# A nanobody against an XRE family regulator

The binder covers the N-terminal loop of its target and the helix that follows. The target is an XRE family transcriptional regulator from Limnoglobus roseus, possibly a single domain of it, and the binder is a nanobody. Nothing here is measured: every structure is computed, and every outcome is inferred from those models.

Target sequence: MAAEQFRVTFADKLTALRVESGLTPQQLADKTGVPLATIRRLEAGKNKRSPSWGLVVRLAAGVGVPCRVFSVCWEQEEQAGETR

Starting nanobody: QVKLQESGGGLVQPGGSLRLSCASSVPVSLLPISGWYRQAPGKQRELVAGITINGRTYYADSVKGRFTISRDDAKNTVFLQMNSLTTEDTAVYYCNAVSLVNGEETDYWGQGTQVTVSS

In silico complex, binder last:
């Protein structure tokens, strides 16, 4: 398994699922109603906050997976951040 | 489902260079994580370098500045360029990929290629 600090993030998973679906970022935006700029920002992995539940639901539907596929990413990040 | 085949290992003198290649049965542009691990005799397997689908990279401290991971989507191959090799780099090097199967992460491994740094 990869080192703990080098793991699949929400950004990596979103990109992988979008590409596997054959969608450009614009096509995912059109399909989900999520703004293109939001999709690009999420895939860049620079967001400081977890995405809202409503956003996750729309993205998951757009790439054809259950919401839990994405929620595992932030649950893992919360567990890693609980050192205090 | 993901098959990985390493090549490029061998015997090299200290200070030399090698380039490892990892051919993938699926497009490397679809892999959330691809990387290289190594295992020296009597030691635990360690992550050497990794690259994500978005191009984010990782290097172990012992190889920073000497090793470079890269991905060639047209050749469907992940590379590890290893420069300034020392005897401490002697190990079996394994290609690794993480793929998504039904949304869950699954690790795939190559069979390994031996790198020996010796005068």
């Amino acid at each position: 398994m990869a080192a703990e600090q080098f793991r699949v993030t929400f950004a990596d998973k979103l990109t992988a699922l979008r590409v596997e679906s054959g969608l450009t970022p614009q096509q995912l935006a059109d399909k989900t109603g999520v703004p293109l700029a939001t999709i690009r920002r999420l895939e860049a992995g620079k967001n400081k906050r977890s995405p809202s539940w409503g956003l996750v639901v729309r993205l998951a539907a757009g790439v054809g997976v259950p919401c839990r596929v994405f929620s595992v990413c932030w649950e893992q990040e919360e567990q890693a951040g609980e050192t205090r | 489902q993901v098959k990985l085949q390493e090549s490029g290992g061998g015997l090299v003198q200290p200070g030399g260079s090698l380039r490892l290649s990892c051919a993938s049965s699926v497009p490397v542009s679809l892999l959330p994580i691809s990387g290289w691990y190594r295992q020296a005799p009597g030691k635990q397997r360690e992550l050497v370098a990794g690259i994500t689908i978005n191009g984010r990279t990782y290097y172990a401290d012992s190889v920073k500045g000497r090793f470079t991971i890269s991905r060639d989507d047209a050749k469907n191959t992940v590379f590890l360029q290893m420069n300034s090799l020392t005897t401490e780099d002697t190990a079996v090097y394994y290609c690794n990929a993480v793929s998504l199967v039904n949304g869950e992460e699954t690790d795939y491994w190559g069979q390994g290629t031996q790198v020996t740094v010796s005068s």

Residues are numbered sequentially along each chain, without an antibody numbering scheme. All edits are in the binder, and each mutant is built from and compared with the running best, initially the starting nanobody.

## CDR1 and CDR2

What does S34M do in CDR1?

Prediction: The modelled interface is essentially unchanged. Neither serine nor methionine makes steady contact with the target, so the longer side chain seems to have nothing to add. The starting design remains the running best.

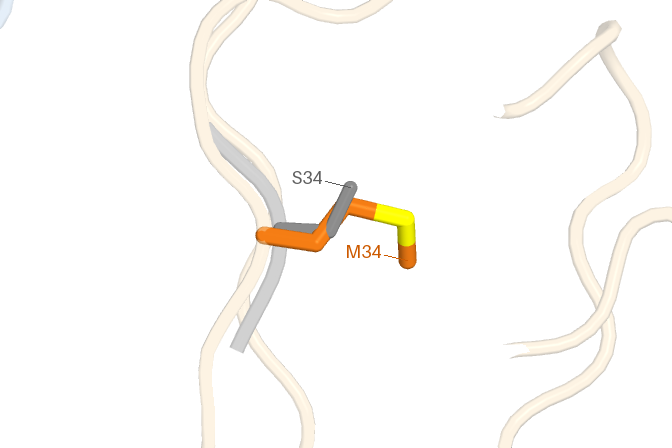
S34M is shown with the old side chain gray and the new one orange; target residues, blue in these close-ups, are too distant to appear here. Dashes in these pictures mark polar contacts in a single prediction; the description keeps to bonds found in a majority of the models.

How does I53K in CDR2 fare?

Prediction: The modelled interface deteriorates sharply. Isoleucine lies against the target's D12, T15 and A16, whereas lysine only grazes D12 and T15, forming no salt bridge with the aspartate. The pose shifts, and binder L30 leaves target V19. This stretch of helix appears to prefer nonpolar packing to a flexible, charged chain.

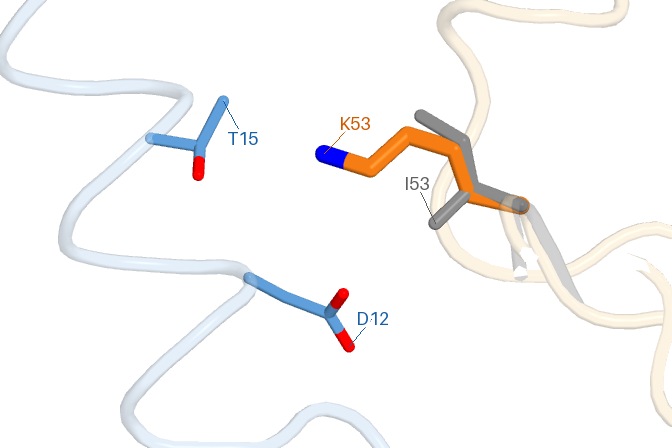
I53K is shown near target D12 and T15, with the old binder laid onto the new pose.

What follows from R56Q+E105D?

Prediction: The modelled interface deteriorates so far that the binder cannot be placed with confidence. In the running best, binder R56 rests on target F6, hydrogen-bonds to the backbone of R7 and forms a salt bridge with D12, while binder E105 lies against target V8. Glutamine lacks arginine's charge and aspartate lacks glutamate's reach; either or both could be responsible.

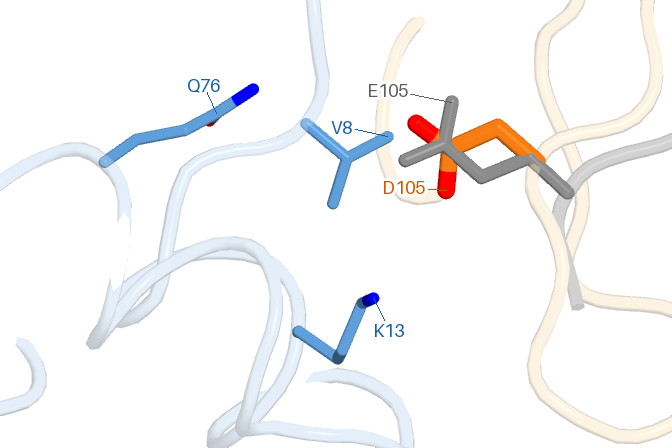
E105D is shown with target V8, K13 and Q76.

What happens with T52I+I53V in CDR2?

Prediction: The modelled interface deteriorates. Binder I52 touches target F6 and D12, as threonine does, but V53 trades the target's D12, T15 and A16 for V19. In the shifted pose, binder S99 gains a hydrogen bond to target E20, while binder I33 loses target R7. Reshaping these neighbours seems to displace the binder along the helix.

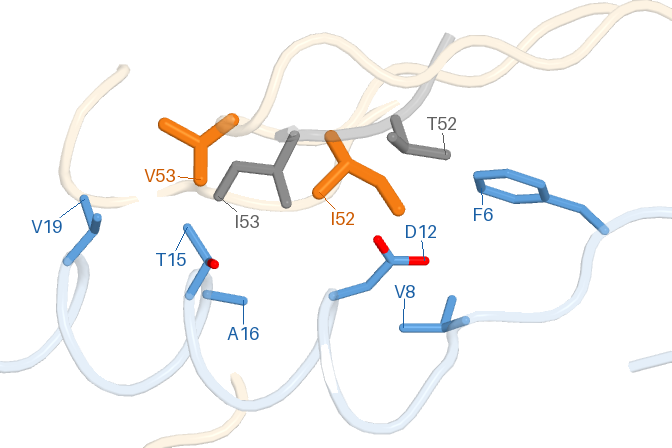
T52I+I53V is shown with target F6, V8, D12, T15, A16 and V19.

How does L30E+R56G compare?

Prediction: Here the modelled interface deteriorates. Binder E30 keeps leucine's contact with target V19, but G56 has no side chain to replace arginine's links to target F6, R7 and D12. That loss is the likelier cause, although a new negative charge near target E20 may contribute.

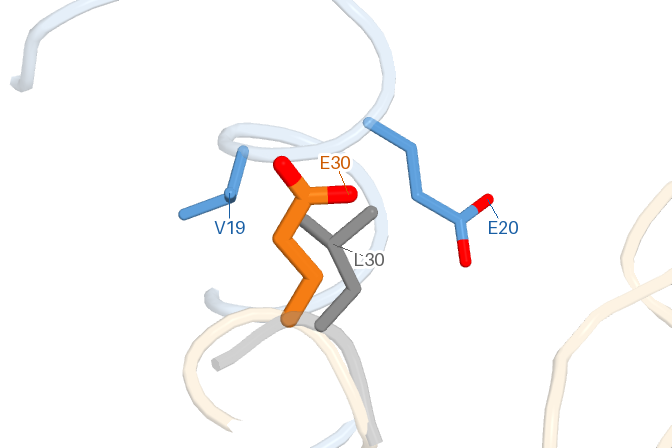
L30E is shown beside target V19 and E20.

## CDR3 and the neighbouring loops

What is the effect of P32A+V101F, in CDR1 and CDR3?

Prediction: The modelled interface improves. Binder A32 keeps proline's contact with target V8 but gives up A16. Binder F101 brushes target E20, where valine has no steady partner, and the backbone of binder N102 gains a hydrogen bond to E20. Binder L100 loses target L17.

The new attachment to E20 may outweigh the lost packing, but neither edit can be credited alone. Both are carried into the new running best.

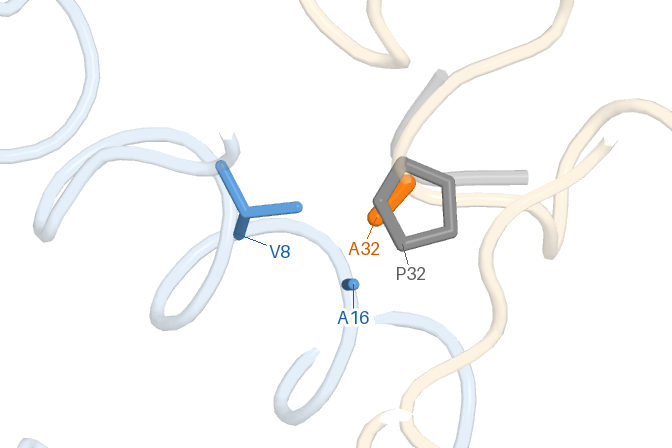
P32A is shown with target V8 and A16.

What does I53E do?

Prediction: The modelled interface deteriorates severely, leaving no reliable pose. Isoleucine's packing on target D12, T15 and A16 is exchanged for a carboxylate that D12 would probably repel. Since lysine also fares badly, the loss of a nonpolar side chain is the likely common cause.

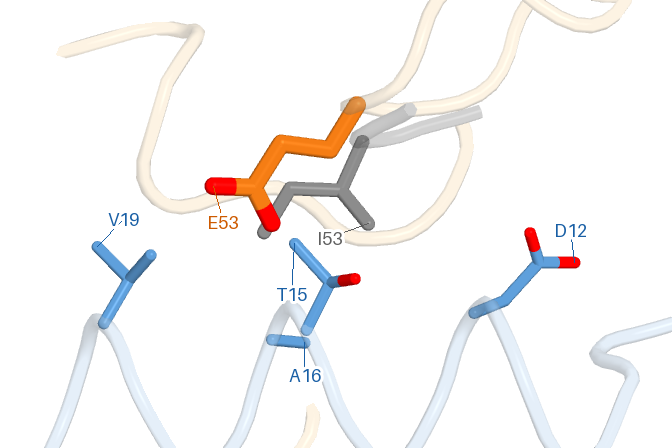
I53E is shown with target D12, T15, A16 and V19.

How does Y58F+F101M fare?

Prediction: There is a large deterioration in the modelled interface. Binder position 58 stays on target F6, but its other partner changes from A3 to E4. Binder M101 skims target E20 much as phenylalanine does. Elsewhere, binder I33 loses target R7, and binder E105 trades target V8 for a salt bridge with K13; binder N54 and L100 also gain contacts. These exchanges do not readily explain so large a decline, or show which edit causes it.

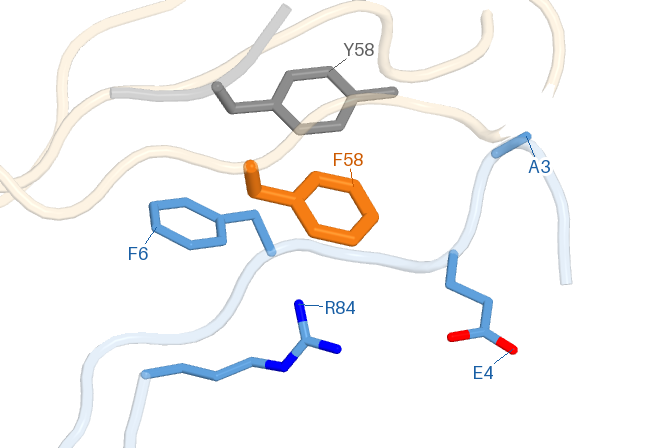
Y58F is shown with target A3, E4, F6 and R84.

What comes of L100M+E104L in CDR3?

Prediction: An improvement in the modelled interface follows. Binder M100 retains leucine's contacts with target K13 and A16 and also reaches L17, plausibly because methionine is longer and more flexible. Position 104 has no steady target contact before or after, though losing its charge could matter indirectly. The edits are not tested apart, and both join the running best.

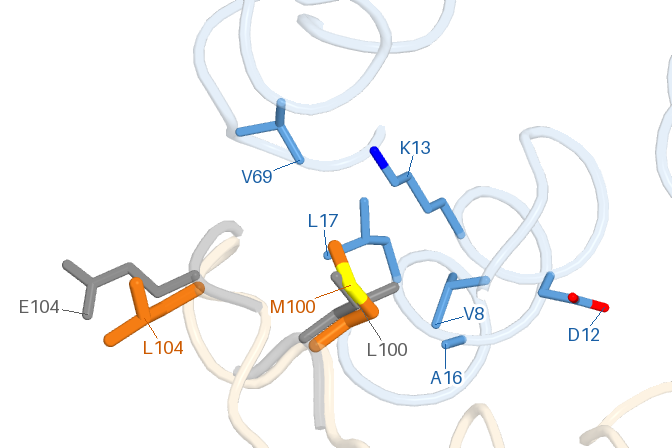
L100M+E104L is shown with target V8, D12, K13, A16, L17 and V69.

What does E105V do in the same loop?

Prediction: The modelled interface deteriorates greatly. Glutamate lies against target V8, but valine, though hydrophobic, finds no steady partner. Binder V98 also loses target V8, binder L47 loses F6 and binder M100 loses A16, while binder T52 gains a hydrogen bond to target D12. Glutamate's length, and perhaps its charge near target K13, may help seat CDR3.

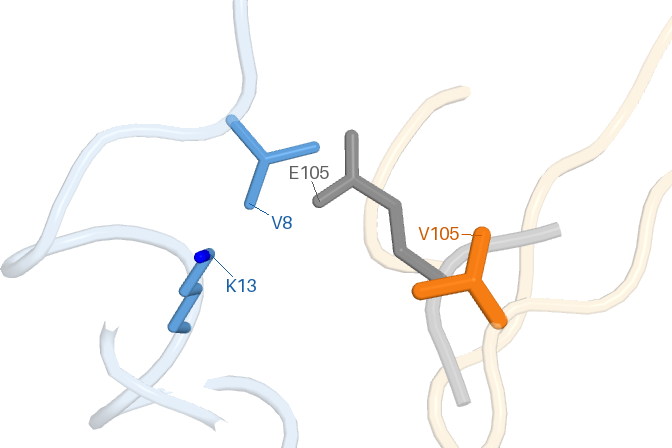
E105V is shown with target V8 and K13.

## Around the target's V8 and D12

What happens with I53V by itself?

Prediction: The modelled interface deteriorates. Valine still meets target D12 and T15 but misses A16, and a new contact between binder L30 and target E20 does not compensate. Together with the charged variants, this suggests that position 53 needs isoleucine's reach as well as its nonpolar character.

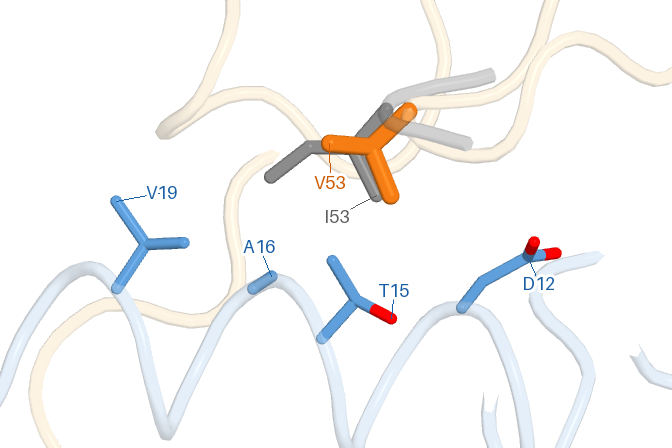
I53V is shown with target D12, T15, A16 and V19.

How does E105S compare?

Prediction: With serine, the modelled interface deteriorates. The contact with target V8 disappears, even though binder R56 gains a hydrogen bond to the backbone of target R7. Valine and serine differ in polarity, yet both are short and uncharged, which supports a need for glutamate's length, its charge or both.

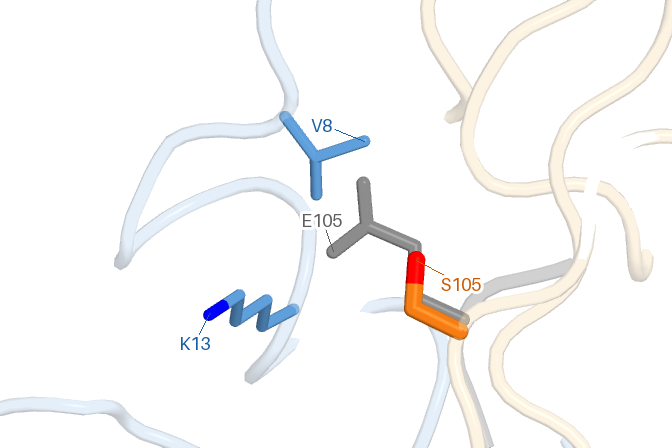
E105S is shown with target V8 and K13.

What is the effect of T52S in CDR2?

Prediction: The modelled interface improves. Serine only lightly touches target F6 and D12, on which threonine packs. Binder R56 gains a hydrogen bond to the backbone of target R7, while binder N54 loses one to the backbone of target A11. Removing a methyl group may let the loop settle more comfortably, although the contacts alone do not establish this. T52S is carried into the running best.

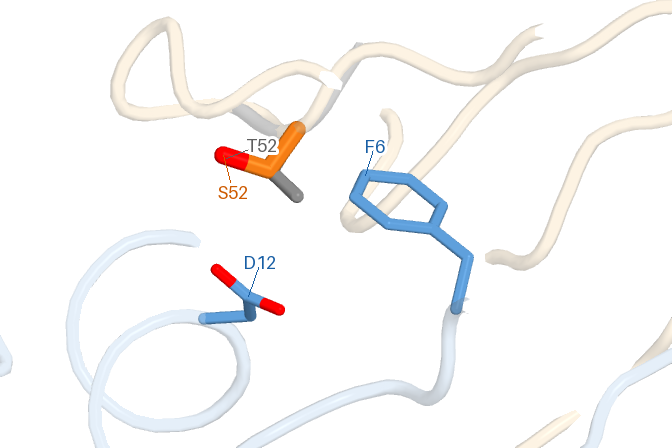
T52S is shown with target F6 and D12.

## The edges of the interface

What follows from L30R+N102G?

Prediction: The modelled interface holds about level. Binder R30 exchanges leucine's packing on target V19 for a salt bridge with E20, while G102 loses the backbone hydrogen bond to that same glutamate. Binder S52 gains a hydrogen bond to target D12. Gains and losses may cancel, and the running best stands.

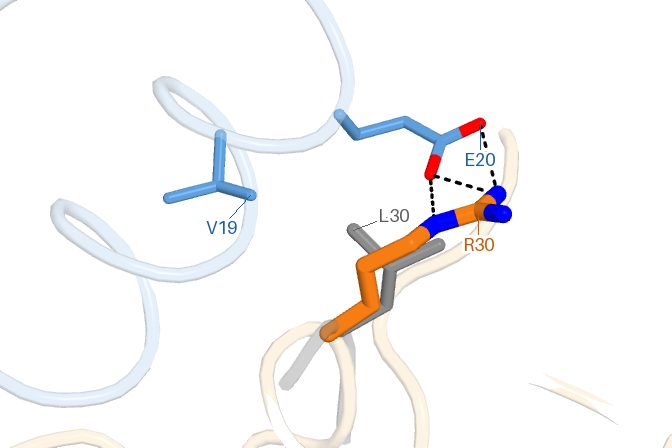
L30R is shown beside target V19 and E20.

How does A32D+Y58R fare?

Prediction: The modelled interface deteriorates drastically, with no trustworthy placement of the binder. In the running best, binder A32 sits against target V8, and binder Y58 against target Q5 and F6. Both edits bring charge to largely nonpolar contacts, a plausible cause, though their shares cannot be separated.

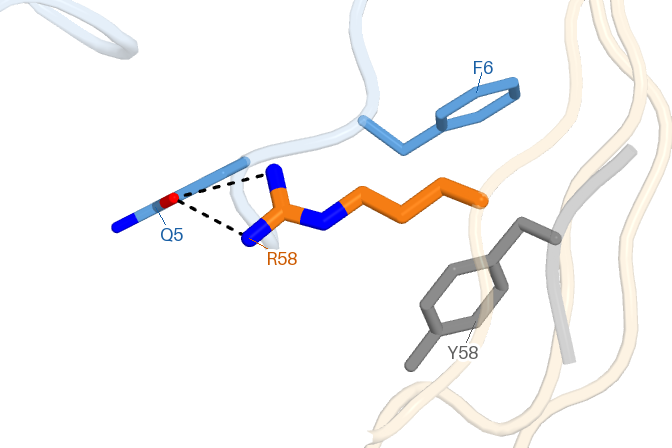
Y58R is shown with target Q5 and F6.

What does L30R do on its own?

Prediction: Little changes in the quality of the modelled interface. Arginine gives up leucine's packing on target V19 and merely grazes A16, V19 and E20, this time without a salt bridge. Binder S52 again hydrogen-bonds to target D12. Position 30 appears tolerant, and the running best is retained.

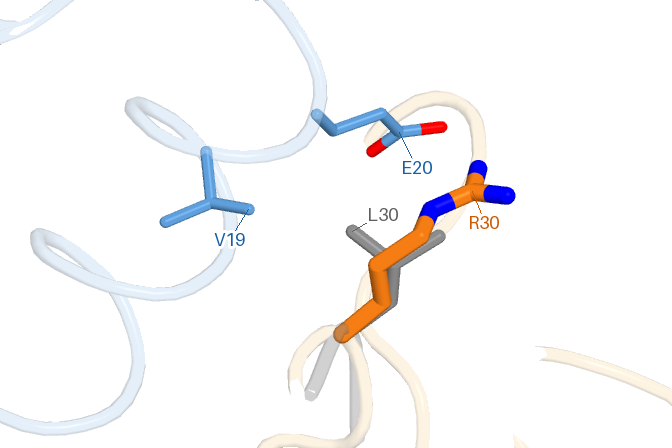
L30R is shown with target V19 and E20.

## What this target wants from a binder

The best design overall carries P32A+T52S+L100M+V101F+E104L. Its modelled interface is confidently placed and greatly improved over the start.

Final nanobody: QVKLQESGGGLVQPGGSLRLSCASSVPVSLLAISGWYRQAPGKQRELVAGISINGRTYYADSVKGRFTISRDDAKNTVFLQMNSLTTEDTAVYYCNAVSMFNGLETDYWGQGTQVTVSS

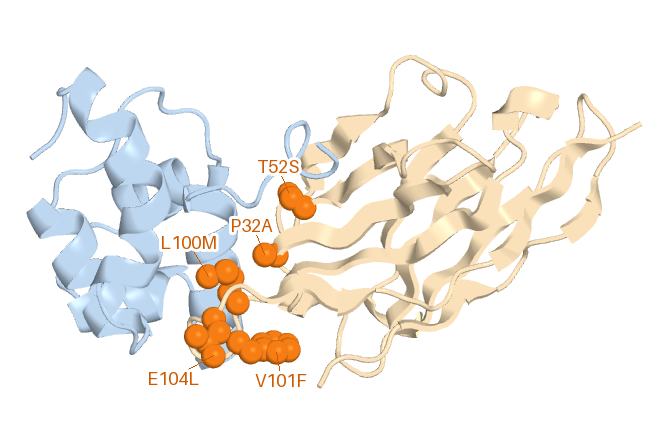
The whole final complex is shown with the target pale blue, the binder pale orange and the side chains that differ from the start as orange spheres.

On the target's N-terminal loop, the predictions favor nonpolar cover for F6 and V8. Binder I33, L47 and Y58 meet F6, while binder A32, I33 and V98 gather on V8. They also favor a long, acidic side chain at binder 105, where glutamate lies on target V8 and, in the final model, pairs with K13.

Along the helix, the predictions favor isoleucine at binder 53, spanning target D12, T15 and A16, with a small serine beside it at 52. Binder N54 hydrogen-bonds to target T15 and the backbone of E43. Binder R56, which ties together target F6, R7 and D12, seems worth keeping, though it is only replaced alongside other edits. Methionine at binder 100 covers target K13, A16 and L17, and binder F101 and the N102 backbone engage target E20; M100 and F101 each have support only as part of a pair.

The predictions disfavor charge or a shorter side chain at binder 53, and short, uncharged residues at 105. Paired edits also counsel caution over replacing Y58 or adding charge at 32. Arginine at 30 and methionine at 34 are tolerated but bring no predicted gain.